Biochemist: The target is the ICEBs1 excisionase from Bacillaceae, or possibly one domain of it: MEATTFEFLTVKDVQKILKVKEAKAYQIIRALNNELKNDGYYVLPGRVNKEKFEERFVYNNISNF

The starting binder is an antibody Fv, numbered sequentially along each chain: VH: QVQLVQSGAEVKKPGASVKVSCKASGYTFTSHYINWVRQATGQGLEWMGWMDPYFDVRGYAQKFQGRVTMTRNTSISTAYMELSSLRSEDTAVYYCARVLPRRKSSGDDNKGVWGQGTTVTVSS VL: QSVLTQPPSVSAAPGQKVTISCSGSSSDKGALHSYWYQQLPGTAPKLLIYSNNNRASGIPDRFSGSKSGTSATLGITGLQTGDEADYYCGTFYLYDSIYSVFGGGTKLTVL

The two are predicted to dock like this:
């Protein structure tokens, strides 16, 4: 069982990291948060758990990978 | 069989552009990221950037920012890398590589696959 | 930014064990995962290790990886002459953007 961190990324953080405009960043955050919510986790509008974001975009980019 | 098949060798003059294609087969194209890496003769590997074909997002190595564009066409399972303002030091073999899946997985989804390479020669 | 340092060469006899180091900057707090490639002469690189210590599909268990702090290590036991190749480490970083960098490569000579 992996621990969920309390650290969250904002829309602006996602825009900066992925080089996307605000609408796309919200789209990405919503998609990731839907996965977490479907697994029974609490989510915050406009923010995404940093560990989940890293799992999706950094772990899968190990290449990595 | 998972494959990445790249376009053929190119000879270019300084100042021109090159666009290398990378056609994926044997898996769902949007399920994995694509990296672009190059290697000049006798030199090490140089990471150029990554592309997420599902969300259509990408990131470029700082060295290539402003000169490289990575795109894709999901209907034909093909990724593209275009490098502009070519110089002689851009002469290299350019590779696309499938990275691990967008979501954690197992089996063939965790298989790293490289294209065969595309030689780009920049000379006057 | 970041630079990954590998020894330019290592050598050992068949049957022996070698390790190849990959050192990042001591201030690289955004380094998340390490990986290793093998490149045989005249071929495209082949993924050996991803996510610090996981073997890629089809890689024998005599290849292993580990990470401690900003340093990563590739271990190869039971060396065979077919292991002569260039070995590259890489690391993904997450600061204000996602990027990757490769080490300079290590040439392994068997005997």
């Amino acid at each position: 069982m992996e621990a969920t961190t309390f650290e969250f990324l904002t829309v602006k953080d996602v825009q900066k990291i992925l080089k996307v405009k605000e609408a796309k960043a919200y789209q990405i955050i919503r998609a990731l948060n839907n996965e977490l919510k479907n697994d029974g986790y609490y989510v915050l509008p406009g923010r995404v758990n940093k560990e989940k974001f890293e799992e999706r975009f950094v772990y899968n980019n190990i290449s990595n990978f | 069989q998972v494959q990445l098949v790249q376009s053929g060798a190119e000879v270019k003059k300084p100042g021109a552009s090159v666009k290398v294609s990378c056609k994926a087969s044997g898996y769902t194209f949007t399920s994995h990221y694509i990296n672009w890496v190059r290697q000049a003769t006798g030199q090490g590997l140089e990471w150029m950037g990554w592309m997420d074909p599902y969300f259509d997002v990408r990131g470029y190595a700082q060295k290539f920012q402003g000169r490289v564009t990575m795109t894709r066409n999901t209907s034909i399972s093909t990724a593209y890398m275009e490098l502009s303002s070519l110089r002689s030091e851009d002469t290299a073999v350019y590779y696309c590589a499938r990275v691990l899946p967008r979501r954690k997985s197992s089996g063939d989804d965790n298989k790293g696959v490289w294209g065969q390479g595309t030689t780009v020669t920049v000379s006057s | 930014q970041s630079v990954l340092t590998q020894p330019p060469s290592v050598s050992a006899a068949p049957g022996q064990k070698v390790t190849i180091s990959c050192s990042g900057s001591s201030s690289d707090k955004g380094a998340l995962h390490s990986y290793w490639y093998q490149q045989l002469p005249g071929t495209a690189p082949k993924l050996l290790i991803y996510s610090n210590n996981n073997r890629a599909s089809g890689i024998p268990d005599r290849f292993s990886g580990s990470k401690s702090g900003t340093s990563a290590t590739l271990g190869i036991t039971g060396l065979q002459t077919g292991d002569e190749a260039d070995y590259y480490c890489g690391t993904f970083y997450l600061y204000d953007s996602i990027y990757s960098v490769f080490g300079g490569g290590t040439k392994l000579t068997v005997l």

Where do they meet?

Structural biologist: On a mostly helical target surface, where hydrophobic I17, L18, I28, F57 and V58 lie among charged residues such as K24 and R56, and on the stretch from N60 onward. All structures here are models, and any gain, loss or retention of binding is calculated rather than measured. Each mutant is compared with the template, the best design so far.

Biochemist: What does heavy-chain F55M do?

Structural biologist: It is predicted to bind worse. In CDR-H2, the phenylalanine rests against target I28, A31, R56 and F57, while its backbone hydrogen-bonds to target K24. The mutant has no reliable pose, but flexible methionine probably fills this patch less well than a flat ring.

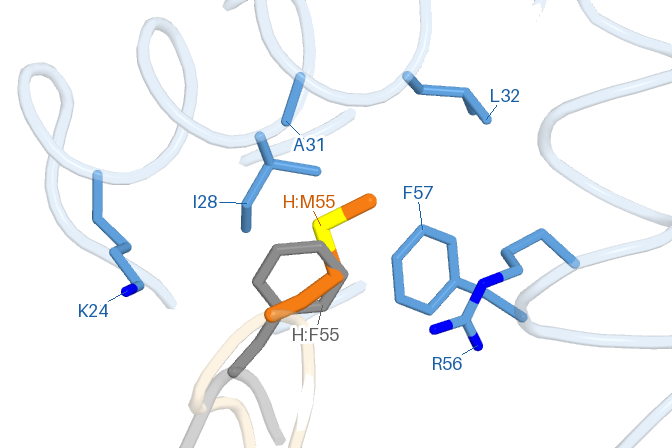
Heavy-chain F55M, with the old side chain gray, the new one orange, and target K24, I28, A31, L32, R56 and F57 blue. Throughout, dashed lines are the polar contacts of just the one model drawn; only those that persist from model to model count as bonds in the text.

Biochemist: And heavy-chain V57W, in the same loop?

Structural biologist: The calculation disfavors it. Valine sits against target V20 and K24. Tryptophan may be too bulky there, though the model is too uncertain to show its contacts.

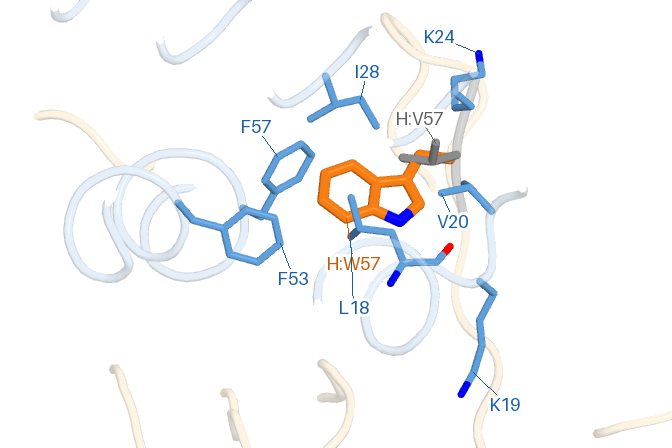
Heavy-chain V57W laid onto the template's pose, near target L18, V20, K24 and F57.

Biochemist: What about heavy-chain W50Q?

Structural biologist: Predicted binding is about the same, so the template stays. This CDR-H2 tryptophan lies against target L18 and N61, whereas glutamine hydrogen-bonds to the backbone of target F57. The polar contact may offset the lost packing.

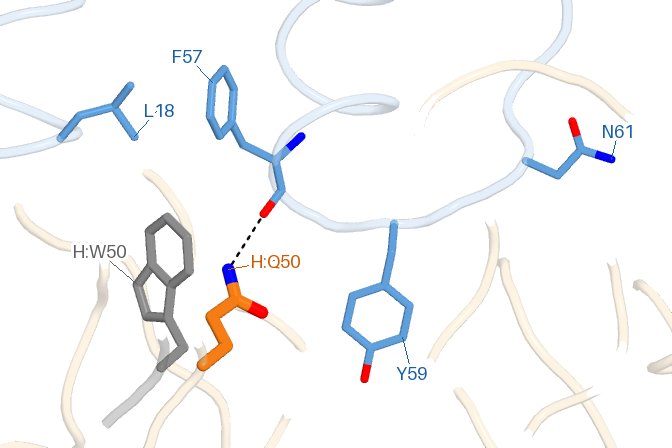
Heavy-chain W50Q with target L18, F57, Y59 and N61.

Biochemist: Heavy-chain R102K, in CDR-H3?

Structural biologist: The calculation has no real preference. Arginine presses against target R56 despite their like charges, while lysine only grazes target I62. Heavy-chain Y33 loses side-chain contacts with target R56, perhaps cancelling any relief from repulsion.

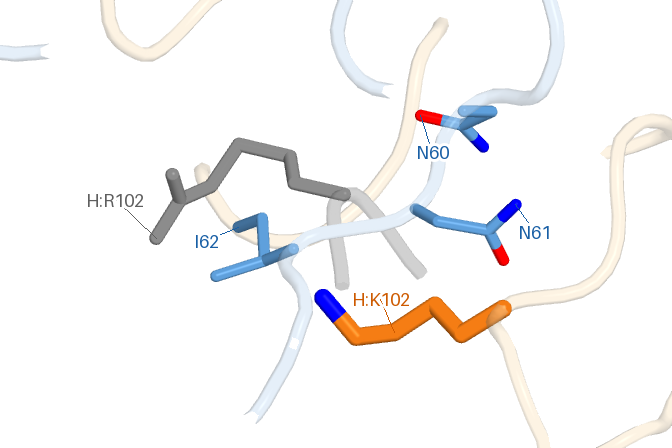
Heavy-chain R102K near target N60, N61 and I62, with the old binder laid onto the new pose.

Biochemist: How does heavy-chain V57S fare?

Structural biologist: It is predicted to bind worse, and yields no dependable pose. Small, polar serine presumably cannot replace valine's packing on target V20 and K24. Taken with tryptophan, this suggests a preference for a modest hydrophobic side chain.

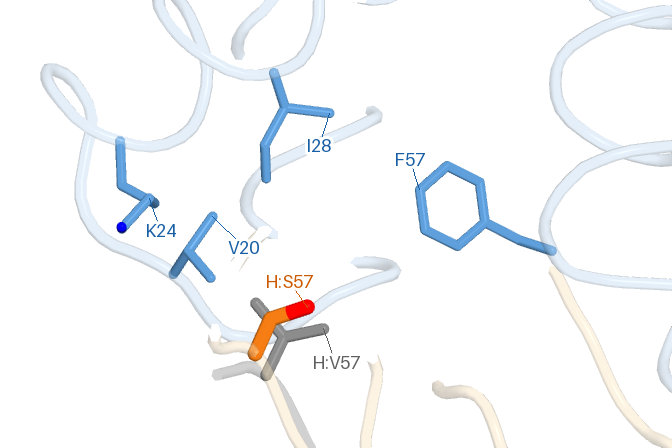
Heavy-chain V57S with target V20, K24, I28 and F57.

Biochemist: And heavy-chain W50P with light-chain S34T?

Structural biologist: Computed binding hardly changes. Proline gives up tryptophan's packing and just brushes target N61, while neither light-chain residue holds a steady target contact. Again, the large ring seems dispensable.

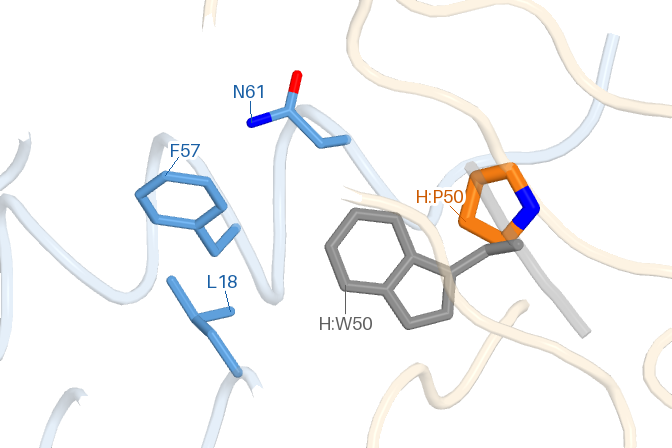
Heavy-chain W50P with target L18, F57 and N61.

Biochemist: What happens with heavy-chain F55Y?

Structural biologist: It is about neutral in the calculation. Tyrosine keeps the backbone hydrogen bond to target K24 and the packing on I28, R56 and F57, though not A31. Set beside methionine, this points to the aromatic ring as the useful feature.

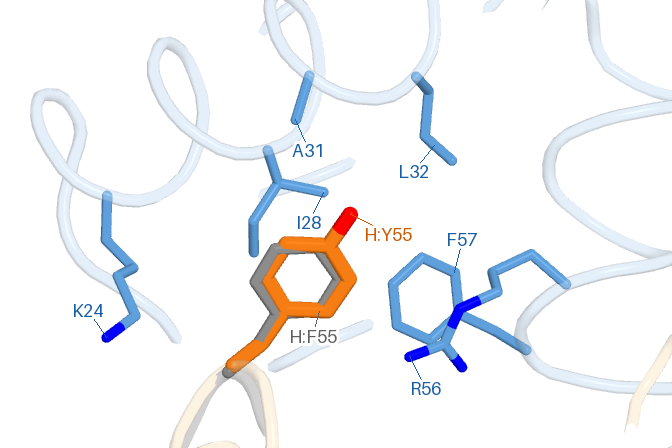
Heavy-chain F55Y with target K24, I28, A31, R56 and F57.

Biochemist: Heavy-chain R103Y with light-chain L32S?

Structural biologist: Predicted binding stays level. In CDR-H3, a salt bridge to target E35 gives way to glancing contacts with R56 and N60. In CDR-L1, serine loses leucine's contact with target V58. Neither original interaction appears essential.

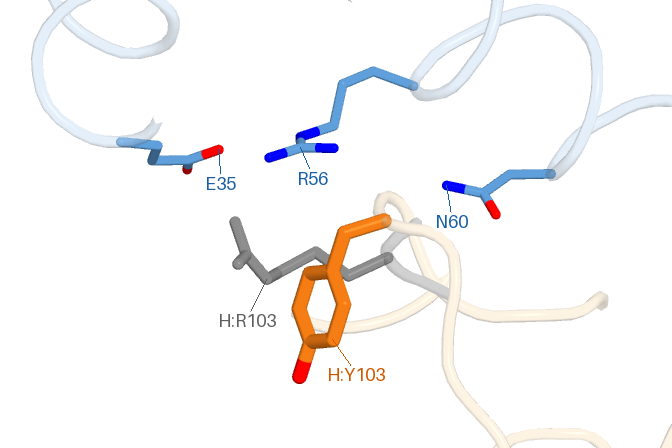
Heavy-chain R103Y with target E35, R56 and N60.

Biochemist: Light-chain Y50D with light-chain S97R?

Structural biologist: The pair is neither favored nor disfavored, so the starting design remains the template. Framework position 50 trades a faint contact with target I62 for faint ones with N64 and F65. CDR-L3 position 97 skims target I17 and K19 either way, so both new charges may be too peripheral to matter.

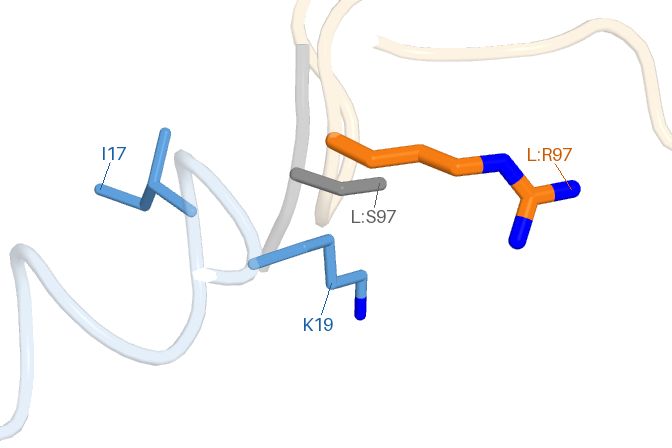
Light-chain S97R with target I17 and K19.

Biochemist: What about heavy-chain Y33N with heavy-chain R58A?

Structural biologist: This mutant is predicted to bind far better and becomes the template. The CDR-H1 tyrosine hydrogen-bonds to target R56 and lies across R56, F57, N60 and N61, whereas asparagine simply hydrogen-bonds to target N61. In CDR-H2, arginine and alanine both scarcely reach target L18.

The contacts alone don't explain the gain. A smaller residue might let the target settle more comfortably, or removing arginine might ease repulsion from the target's lysines. Neither mutation can be credited separately.

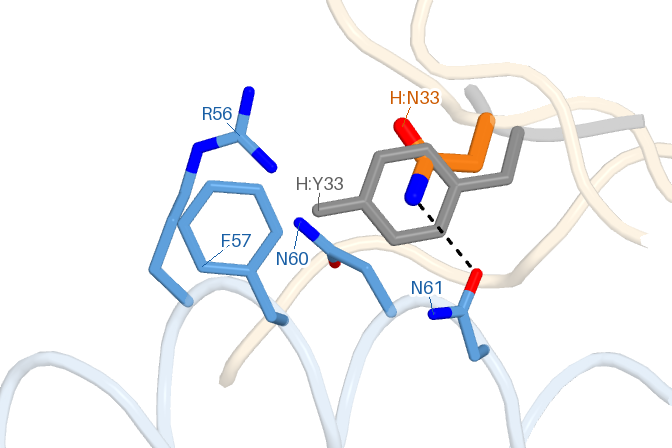
Heavy-chain Y33N with target R56, F57, N60 and N61.

Biochemist: On that template, what does heavy-chain R103E do?

Structural biologist: It leaves predicted binding much the same. Arginine has no steady partner in this template, and glutamate comes near target E35. The like charges seem tolerated, perhaps because the side chain can move.

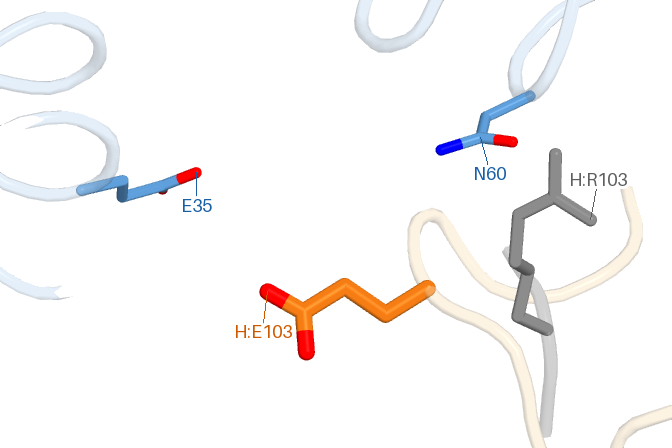
Heavy-chain R103E near target E35 and N60, with the old binder laid onto the new pose.

Biochemist: And heavy-chain R103W with light-chain Y50Q?

Structural biologist: The calculation strongly disfavors the pair. Neither arginine nor tryptophan steadily engages the target, and glutamine rests on target S63 as tyrosine does. These contacts reveal neither the cause nor which mutation is responsible.

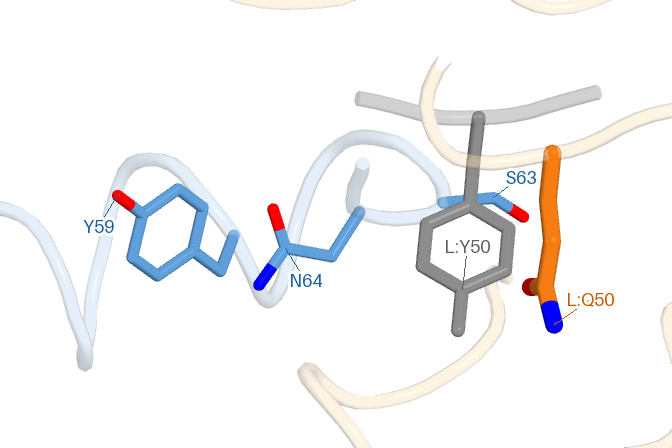
Light-chain Y50Q with target Y59, S63 and N64.

Biochemist: Heavy-chain N35V with light-chain S51H?

Structural biologist: Predicted binding is similar, so neither is kept. In CDR-H1, asparagine hydrogen-bonds to the backbone of target N61 and touches F65, while valine, lacking a polar side chain, just leans on N61. In CDR-L2, histidine meets target Y59, where serine only grazes S63. Gains and losses may balance.

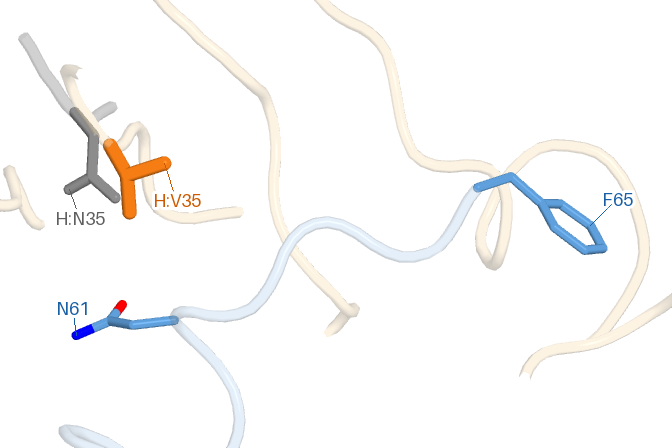
Heavy-chain N35V with target N61 and F65.

Biochemist: How about light-chain Y35D with light-chain Y50F?

Structural biologist: Worse binding is predicted. The CDR-L1 tyrosine covers target I62 and F65, but aspartate barely reaches Y59. Phenylalanine loses the contact with target S63, the pose shifts, and heavy-chain hydrogen bonds to target N61 disappear. Replacing a ring with a charge beside hydrophobic residues is plausibly costly, but either mutation could contribute.

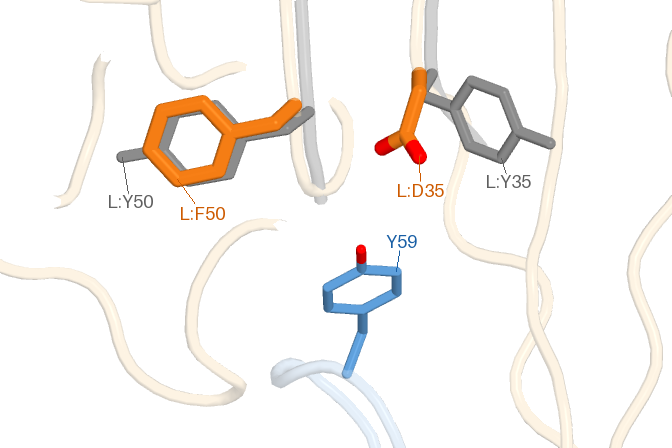
Light-chain Y35D and Y50F near target Y59, with the old binder laid onto the new pose.

Biochemist: Light-chain D96I, in CDR-L3?

Structural biologist: The calculation rates it about even. Aspartate only skirts target K16, I17 and K19 in this template, and isoleucine makes no lasting contact, so there is apparently little to lose.

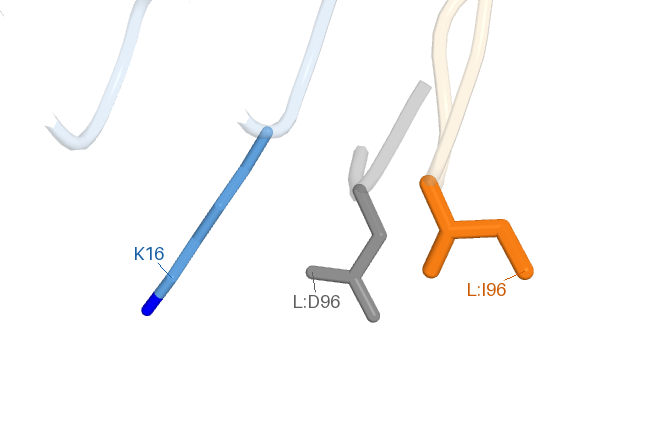
Light-chain D96I with target K16.

Biochemist: Heavy-chain V99Y?

Structural biologist: Predicted binding holds steady, and the template stays. This CDR-H3 valine nestles against target N60, N61 and N64, whereas tyrosine finds no stable partner. The pose shifts, bringing heavy-chain H32 and N33 to target N60, which may compensate.

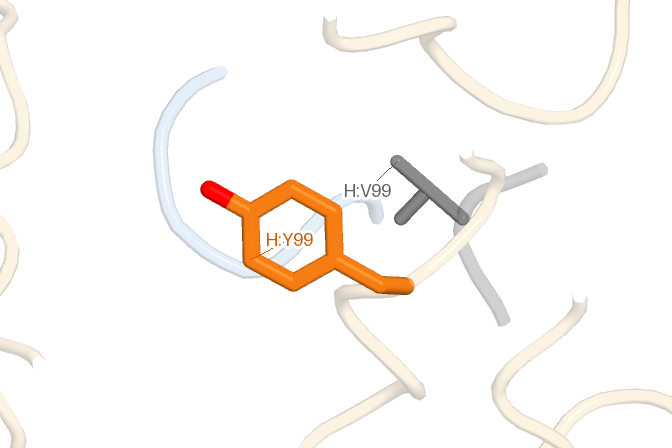
Heavy-chain V99Y, with the old binder laid onto the new pose and no target residue close enough to draw.

Biochemist: And heavy-chain D52N?

Structural biologist: It is favored by the calculation and becomes the template. The CDR-H2 aspartate forms a salt bridge with target R56. Neutral asparagine instead hydrogen-bonds to that residue's backbone and rests against target F57.

The pose shifts too: heavy-chain N33 switches its hydrogen bond from target N61 to the backbone of F57, and heavy-chain F55 reaches target L32. An amide can donate a hydrogen bond to a backbone carbonyl, as a carboxylate cannot, which may support this arrangement.

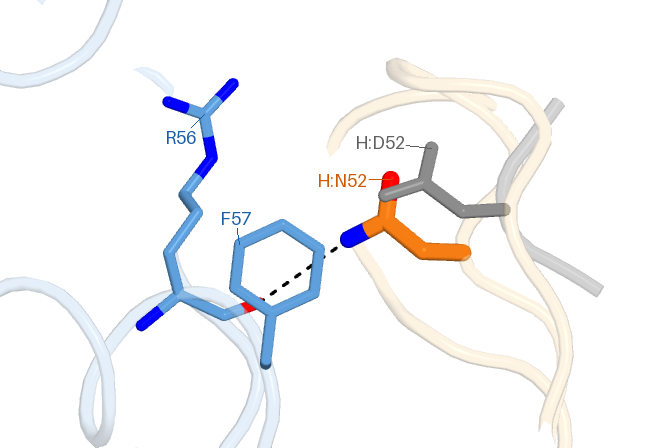
Heavy-chain D52N with target R56 and F57.

Biochemist: Which design ranks highest overall?

Structural biologist: The one carrying heavy-chain Y33N, D52N and R58A, which has a confidently modelled interface and is predicted to bind far better than the start: VH: QVQLVQSGAEVKKPGASVKVSCKASGYTFTSHNINWVRQATGQGLEWMGWMNPYFDVAGYAQKFQGRVTMTRNTSISTAYMELSSLRSEDTAVYYCARVLPRRKSSGDDNKGVWGQGTTVTVSS VL: QSVLTQPPSVSAAPGQKVTISCSGSSSDKGALHSYWYQQLPGTAPKLLIYSNNNRASGIPDRFSGSKSGTSATLGITGLQTGDEADYYCGTFYLYDSIYSVFGGGTKLTVL

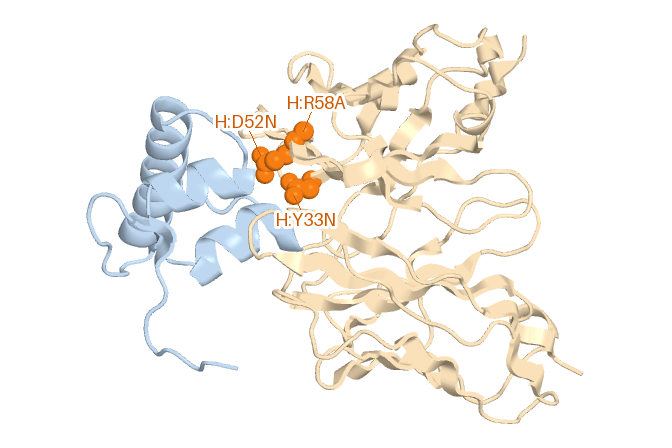
The whole final complex, with the target pale blue, the binder pale orange and side chains that differ from the start as orange spheres.

Biochemist: So what does this target want from a binder?

Structural biologist: The predictions favor an aromatic ring at heavy-chain 55, against target I28, R56 and F57, and a compact hydrophobic residue at heavy-chain 57, beside target V20. They favor a neutral amide over an acid at heavy-chain 52, facing the target backbone. Asparagine at heavy-chain 33 and alanine at 58 are supported only as a pair.

In the final model, light-chain L94 and I98 cover target I17, F53 and V58, though no mutant tests them. Heavy-chain R102 and R103 pair with target glutamates, but on earlier templates they tolerate some replacements, as do heavy-chain W50 and V99.

The predictions argue against methionine at heavy-chain 55, and against tryptophan or serine at heavy-chain 57. They also disfavor light-chain Y35D with Y50F and, strongly, heavy-chain R103W with light-chain Y50Q.